User: The target is a bacterial anti-sigma factor antagonist, with this sequence: MEIISSQFKHCDVVKVVGRLDSSTAPALIDQLNKITDENRYKIVMDFSELTFISSAGLRVLISTLKNCKRYNRGELVLASLAPNILSVFDLAGFTVIFKIYPDVLTAVGAF
The starting binder is an antibody Fv: VH: EVQLVESGGGLVQPGGSLRLSCAASGFTISEYIMHWVRQAPGKGLEWVGWIFPGADLTDYADSVKGRFTISADTSKNTAYLQMNSLRAEDTAVYYCARLKGGLDYWGQGTLVTVSS VL: DIQMTQSPSSLSASVGDRVTITCRASQDIPDVLAWYQQKPGKAPKLLIYSAGKLQSGVPSRFSGSGSGTDFTLTISSLQPEDFATYYCQQNHSARLTFGQGTKVEIK

Predicted starting complex, target first:
Amino acid sequence: MEIISSQFKHCDVVKVVGRLDSSTAPALIDQLNKITDENRYKIVMDFSELTFISSAGLRVLISTLKNCKRYNRGELVLASLAPNILSVFDLAGFTVIFKIYPDVLTAVGAF
Amino acid sequence: EVQLVESGGGLVQPGGSLRLSCAASGFTISEYIMHWVRQAPGKGLEWVGWIFPGADLTDYADSVKGRFTISADTSKNTAYLQMNSLRAEDTAVYYCARLKGGLDYWGQGTLVTVSS
Amino acid sequence: DIQMTQSPSSLSASVGDRVTITCRASQDIPDVLAWYQQKPGKAPKLLIYSAGKLQSGVPSRFSGSGSGTDFTLTISSLQPEDFATYYCQQNHSARLTFGQGTKVEIK
Repeated sequence: MEIISSQFKHCDVVKVVGRLDSSTAPALIDQLNKITDENRYKIVMDFSELTFISSAGLRVLISTLKNCKRYNRGELVLASLAPNILSVFDLAGFTVIFKIYPDVLTAVGAF
Repeated sequence: EVQLVESGGGLVQPGGSLRLSCAASGFTISEYIMHWVRQAPGKGLEWVGWIFPGADLTDYADSVKGRFTISADTSKNTAYLQMNSLRAEDTAVYYCARLKGGLDYWGQGTLVTVSS
Repeated sequence: DIQMTQSPSSLSASVGDRVTITCRASQDIPDVLAWYQQKPGKAPKLLIYSAGKLQSGVPSRFSGSGSGTDFTLTISSLQPEDFATYYCQQNHSARLTFGQGTKVEIK
């Protein structure tokens, strides 16, 4: 798994390449915490090269979303989900929790 | 067997308050997103809001935001809808439902009538 | 918010007819769409989820298709118990909304 983080004027974009599972989730937690520890709470997850997500990965996203939404200070949004990845969110019922955009540009523009 | 039972509906005056309960059995509500959906007499379905008790996250339709609060007591496996500042347009049958793929289980509904 | 528009709002049909109901989303919702049946005085019943997946216990005469913005519920051979109101519902991207409903009546 590779994580690529970019800071924009109004948000951060975090790209995840490969698998997000119980063995790789801690690295994503660390990266997201670096952002939120600097009081930045507007995050776009770029999932264009995400190939797999487990329940451990979903829990990281939910925990970070909760942190970002506290005091109405931000949000974690998702972008560029492949059909197999979207299906994981759909079956868990989590598409109702996250704002989901077709691409990163649209997600960034919504901040 | 999955079952949802709403209770607490009744007649209330405009500006009043009412608390609905949704008792769940056959599953653990902290594992699912629970929804409140209402239906005014002769009208269609309207989403009210949801709670994910496992993460203590909620969201609300704009028509009820600021007036309604969704909560859960996971020890009682029960979700709640606190309705304040009720208006005539809030008159409806209120359903709770579990989200798994779609809203796969619904309660029988409880009628709320807001009338002077 | 994503708005869902159903067509038609009502239709009359006979037992044995093929019935088609459409649902249009105001923006892309890939396949995150469900269909419900509701009879008078009863709670809605889930028929189809994820646009085309049949819920357990639902007869195979019900099918769903579509993706993106245009979706269809089809009843291949209408039965007496299928006279009801049908709703589409999306739960993509942070909110849940219903279509206005389609009433299927006996001709």
Where is the site?

Reply: It spans target helix residues I62, K66, L86 and D90 and the loop from G93 to I100. Antibody residues are marked heavy-chain or light-chain and numbered sequentially along each chain; unmarked residues are the target's. All structures and outcomes here come from computation, not experiment. Each mutant is built on and compared with the working design, the best so far.

User: By your best estimate, does light-chain S93F strengthen, weaken or preserve binding?

Reply: It weakens it greatly, by this estimate. The CDR-L3 serine pairs backbones with T95, hydrogen bonds to the I100 backbone and rests against I100. The mutant has no reliable pose, so crowding by the ring is only a plausible explanation.

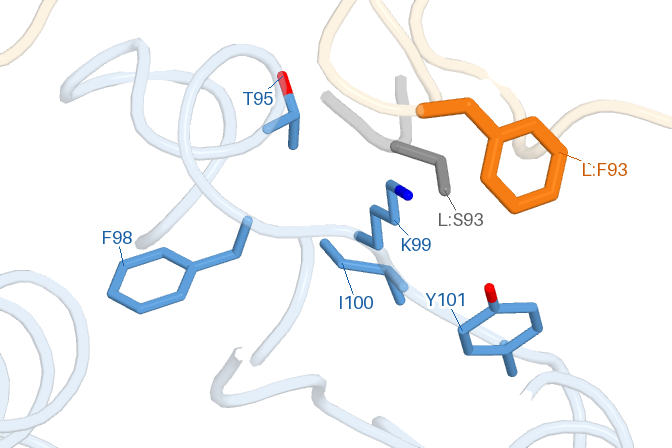
Light-chain S93F beside T95 and I100, with the old side chain gray, the new one orange and target residues blue. Only one of the repeated predictions is pictured each time, with dashes for its possible hydrogen bonds; the text counts only contacts that most of the models share.

User: Does heavy-chain G101S/light-chain S93W retain, exceed or fall short of the working design's binding?

Reply: It is predicted to fall far short. Heavy-chain G101, in CDR-H3, only grazes D90 and L91 beforehand, and the mutant cannot be placed confidently. Neither mutation is isolated, but a second aromatic replacing light-chain S93 fits the idea that space there is tight.

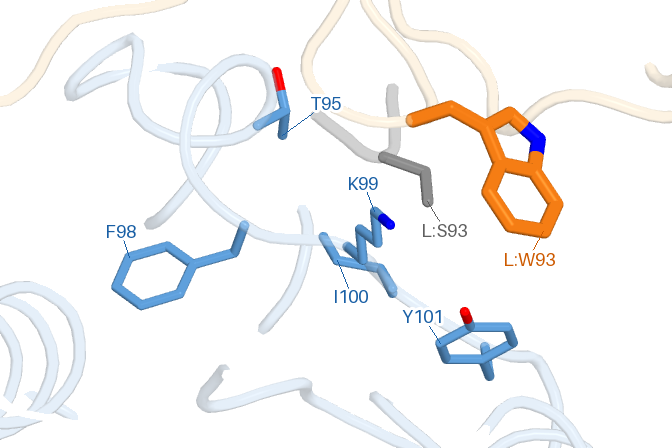
Light-chain S93W near T95, F98 and I100.

User: What is the impact of light-chain H92F on binding strength?

Reply: Predicted strength increases, and this becomes the working design. Both rings lie against I100, but the less polar phenylalanine probably suits that aliphatic partner better. Elsewhere, heavy-chain G101 gains a backbone hydrogen bond with L91 and light-chain L96 meets V96. Heavy-chain H35 leaves V96, and hydrogen bonds from heavy-chain W50 to V96 and light-chain N91 to T95 disappear.

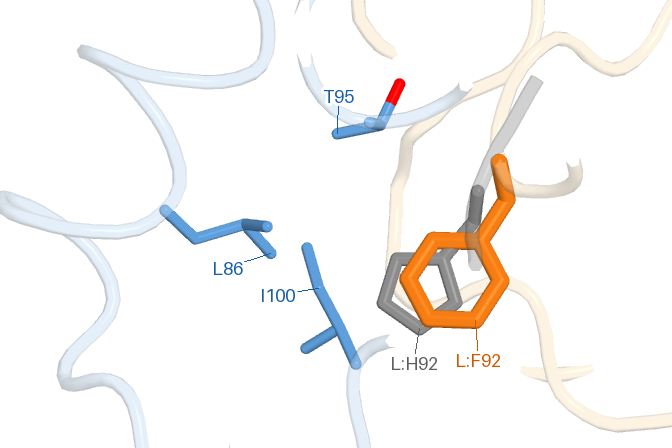
Light-chain H92F with L86, T95 and I100.

User: Is the effect of light-chain N91L on affinity positive, negative or null?

Reply: Strongly negative, as modelled. Both residues use their backbone to hydrogen bond with T95, so the contacts don't explain the drop. The polar amide may help shape CDR-L3.

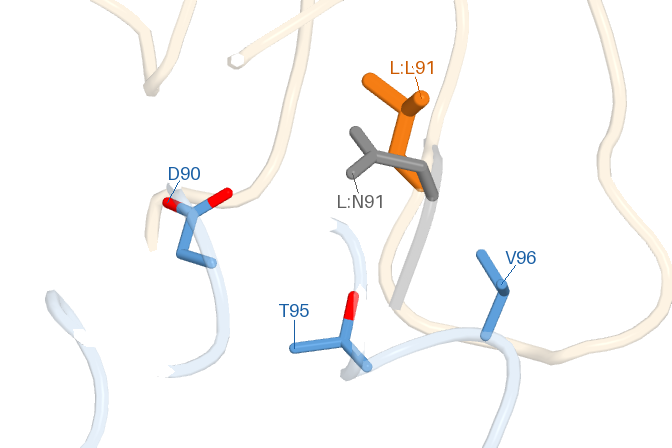
Light-chain N91L near D90, T95 and V96.

User: If heavy-chain G101Q/light-chain V32L were the only difference from the working design, would binding stay the same?

Reply: No, it is expected to decrease sharply. The glutamine trades glycine's backbone bond with L91 for a hydrogen bond to D90 and contact with both. The leucine, in CDR-L1, extends valine's D90 contact to L86 and T95. Meanwhile heavy-chain I33 loses G93 and V96. Added bulk may displace the antibody, though either mutation could be responsible.

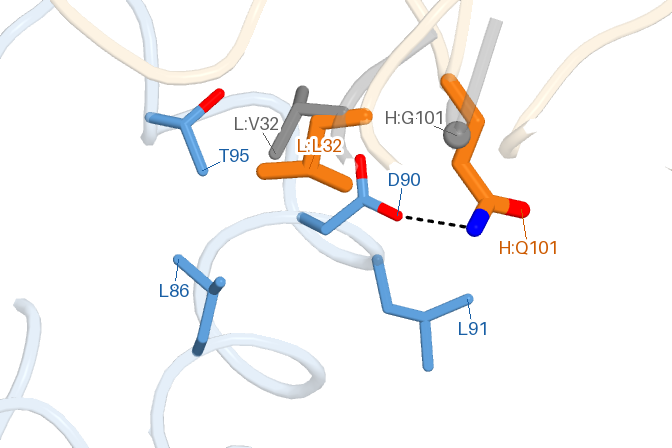
Heavy-chain G101Q/light-chain V32L around L86, D90, L91 and T95.

User: What is your estimate for light-chain S50R?

Reply: Much weaker binding is predicted. The CDR-L2 serine hydrogen bonds to D90. Arginine looks complementary to that acid, yet merely leans on it and bonds to S87 instead, while light-chain V32 loses its D90 contact. A short hydrogen-bond donor seems to fit better.

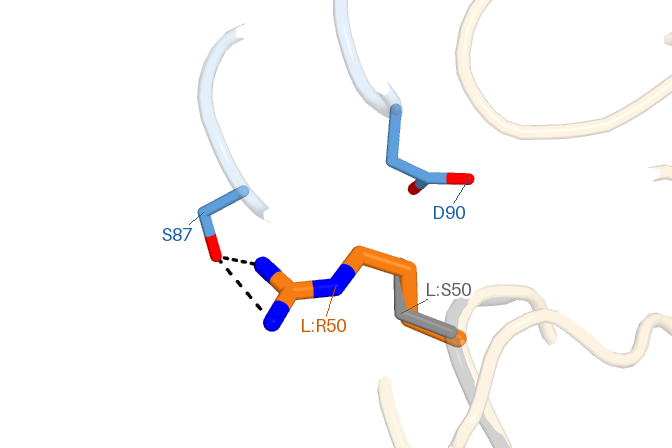
Light-chain S50R beside S87 and D90.

User: How does heavy-chain L57F measure up to the working design?

Reply: It retains about the same predicted binding and is not kept. In CDR-H2, leucine brushes L65, K66 and I97, whereas phenylalanine sits firmly against them. Extra contact at this edge apparently adds little.

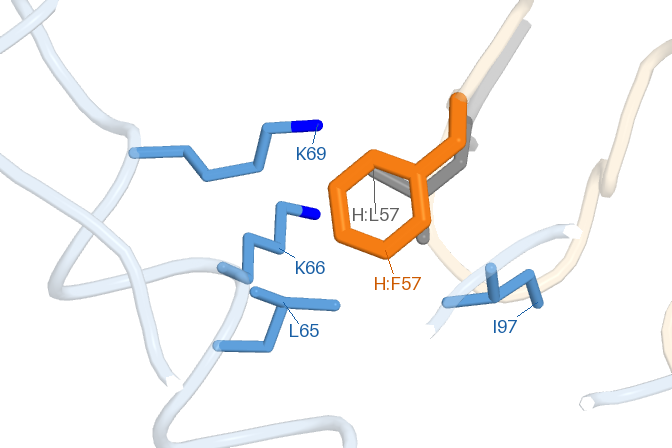
Heavy-chain L57F with L65, K66 and I97.

User: What does heavy-chain G101S alone do to binding strength?

Reply: Computed strength is essentially unaffected, so glycine stays. Serine loses the backbone bond with L91 and only skims D90 and L91; heavy-chain A55 also loses its bond to K66. This tolerance points to tryptophan as the likelier problem in the earlier pair, although the background differs.

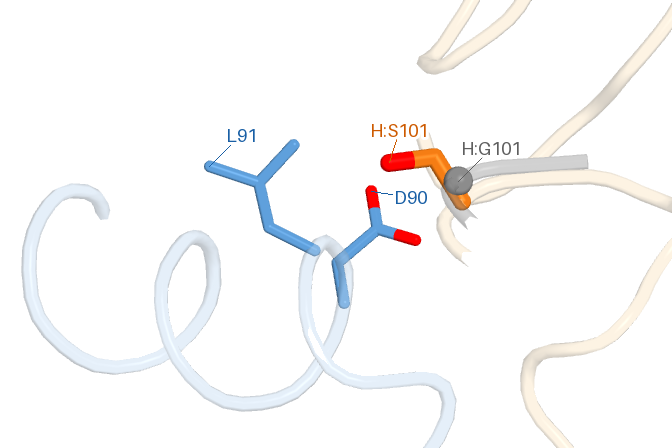
Heavy-chain G101S next to D90 and L91.

User: Is light-chain V32H positive, negative or null for affinity?

Reply: Heavily negative, in the prediction. Valine sits against D90, and the histidine mutant yields no trustworthy pose. Together with the leucine-containing mutant, this suggests limited room here.

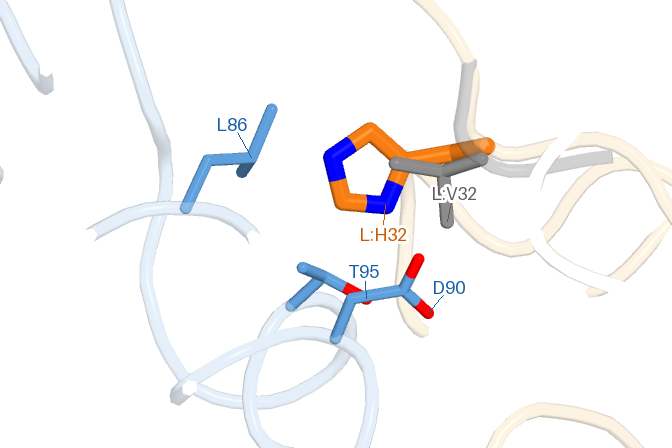
Light-chain V32H laid onto the working design's pose, near L86, D90 and T95.

User: With only heavy-chain I33T added, would binding stay the same?

Reply: No, it is expected to increase, and the mutation is carried forward. The CDR-H1 isoleucine touches G93, F94, V96 and I97; threonine keeps the last two. Heavy-chain G101 switches its backbone bond from L91 to D90. A smaller, partly polar residue may sit more comfortably by the target loop's backbone.

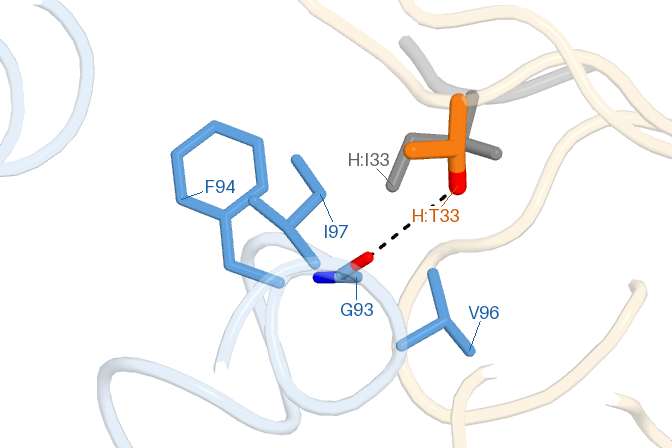
Heavy-chain I33T facing G93, F94, V96 and I97.

User: Would you estimate that heavy-chain K100R/light-chain F92N strengthens, weakens or preserves binding?

Reply: It weakens it substantially, by this estimate. Arginine, in CDR-H3, makes fuller contact with L91 than lysine does, but asparagine gives up phenylalanine's hold on I100 and scarcely reaches T95. Losing that hydrophobic contact is a plausible cause, though the mutations are not separated.

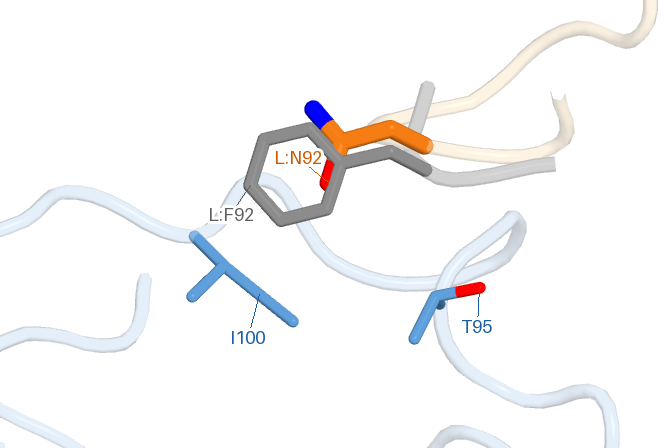
Light-chain F92N with T95 and I100.

User: Does light-chain P30R/A94S retain, exceed or fall short of the current binding?

Reply: It is predicted to exceed it, and both mutations join the working design. Arginine keeps proline's contact with L86 and reaches the L81 backbone with a hydrogen bond. Serine bonds to the backbone of V96, which alanine hardly touches. Light-chain V32 also gains L86 and T95, and light-chain N91 regains its second bond to T95. Satisfying backbone groups probably helps, but the credit cannot be divided.

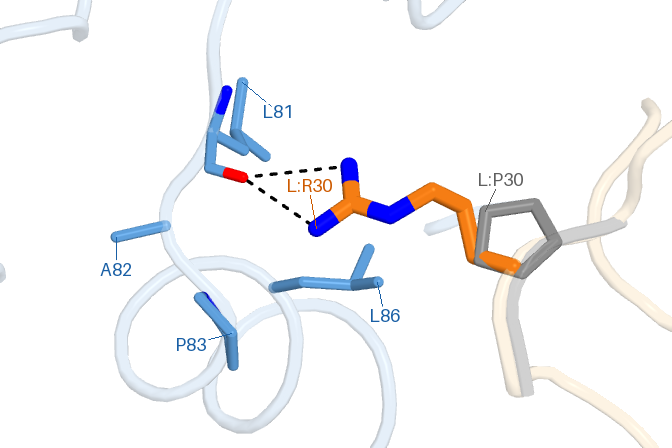
Light-chain P30R near L81, P83 and L86.

User: How does heavy-chain L99V affect binding strength?

Reply: Modelled strength decreases. The CDR-H3 leucine spans G93 and V96, while valine reaches only G93. Heavy-chain T33 also loses V96, and light-chain N91 loses a bond to T95. Leucine's length appears to help enclose V96.

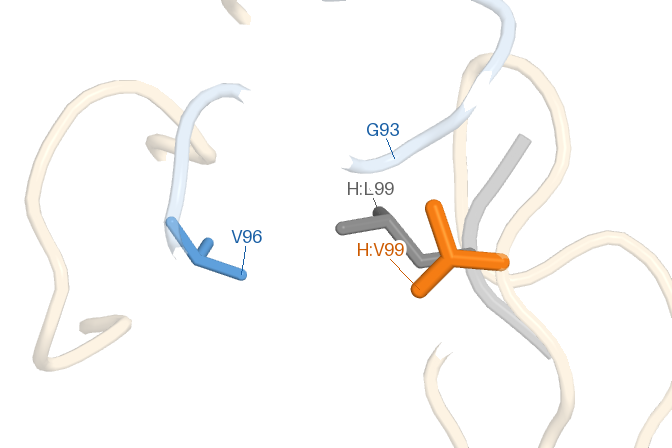
Heavy-chain L99V against G93 and V96.

User: What effect on affinity does heavy-chain G54L have?

Reply: About null, as computed, so it is left out. This CDR-H2 glycine has no consistent target contact, and leucine just grazes K66, probably too remote to matter.

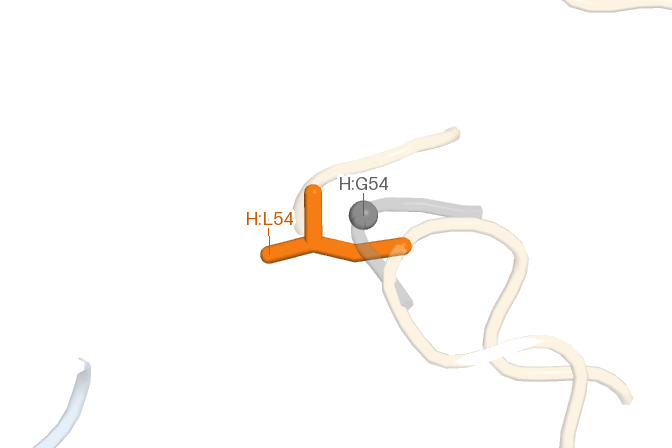
Heavy-chain G54L, with no target residue close enough to be drawn.

User: Would binding stay the same with heavy-chain A55S/light-chain S94G?

Reply: Yes, roughly, in the prediction, and neither is adopted. Heavy-chain position 55 bonds to K66 through its backbone with either side chain. Glycine replaces serine's bond to V96 with backbone pairing to T95 and F98, and light-chain S93 gains a bond to I100. These alternatives may compensate for the lost hydroxyl.

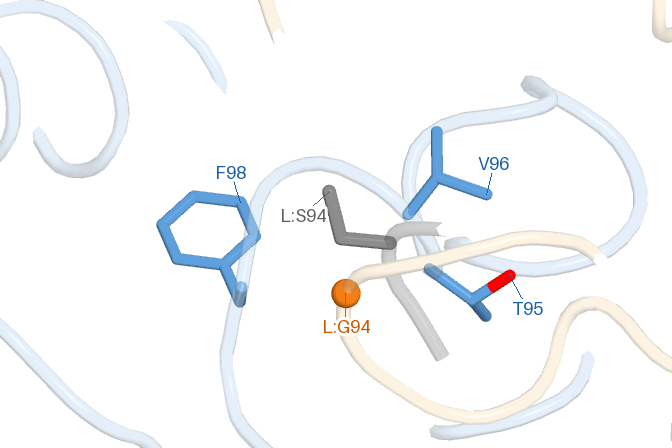
Light-chain S94G alongside T95, V96 and F98.

User: What is your best estimate for light-chain R30W?

Reply: It weakens predicted binding. Tryptophan touches L81 and L86 but lacks arginine's hydrogen bond to the L81 backbone. A bond between heavy-chain T33 and the G93 backbone also goes, as does one from light-chain N91 to T95. A long, flexible donor seems preferable to a broad ring here.

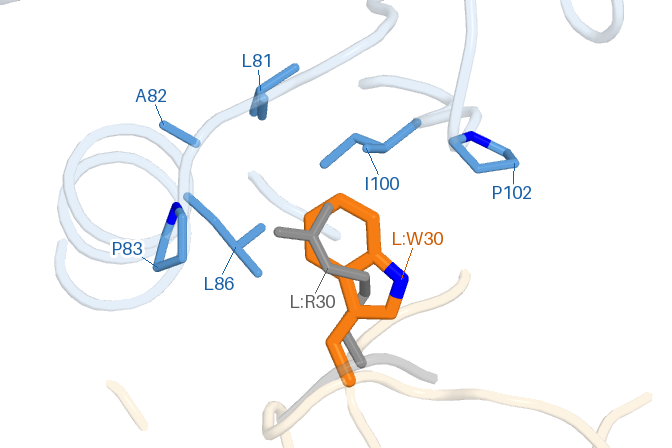
Light-chain R30W near L81, P83 and L86.

User: Which design is best overall, and what does this target want?

Reply: The best carries heavy-chain I33T and light-chain P30R/H92F/A94S. It is predicted to bind far better than the start, with a confidently modelled interface. Its sequence is: VH: EVQLVESGGGLVQPGGSLRLSCAASGFTISEYTMHWVRQAPGKGLEWVGWIFPGADLTDYADSVKGRFTISADTSKNTAYLQMNSLRAEDTAVYYCARLKGGLDYWGQGTLVTVSS VL: DIQMTQSPSSLSASVGDRVTITCRASQDIRDVLAWYQQKPGKAPKLLIYSAGKLQSGVPSRFSGSGSGTDFTLTISSLQPEDFATYYCQQNFSSRLTFGQGTKVEIK

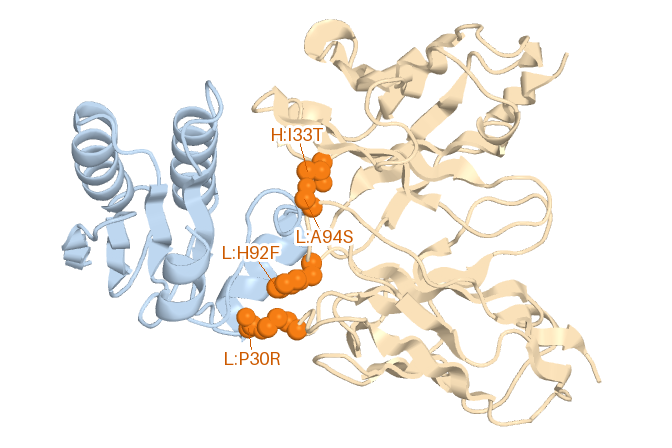
The final complex, with the target pale blue, the binder pale orange and side chains that differ from the start as orange spheres.

The predictions favor hydrophobic cover for the target loop: heavy-chain W50, F52 and L99 and light-chain L96 around F94, V96 and I97, and light-chain F92 on I100. They favor polar partners beside it: heavy-chain T33 for the G93 backbone, light-chain N91 for T95, and light-chain R30 for the L81 backbone. Around D90, they prefer compact residues: light-chain S50 and V32, and glycine or serine at heavy-chain 101. Light-chain 94 appears to accept serine or glycine, and added bulk at heavy-chain 54 or 57 brings no gain.

They disfavor aromatics at light-chain 93, larger residues at light-chain 32, arginine at light-chain 50, leucine at light-chain 91, tryptophan at light-chain 30 and shortening heavy-chain L99. Overall, they favor matching size and polarity to each spot over simply adding contact.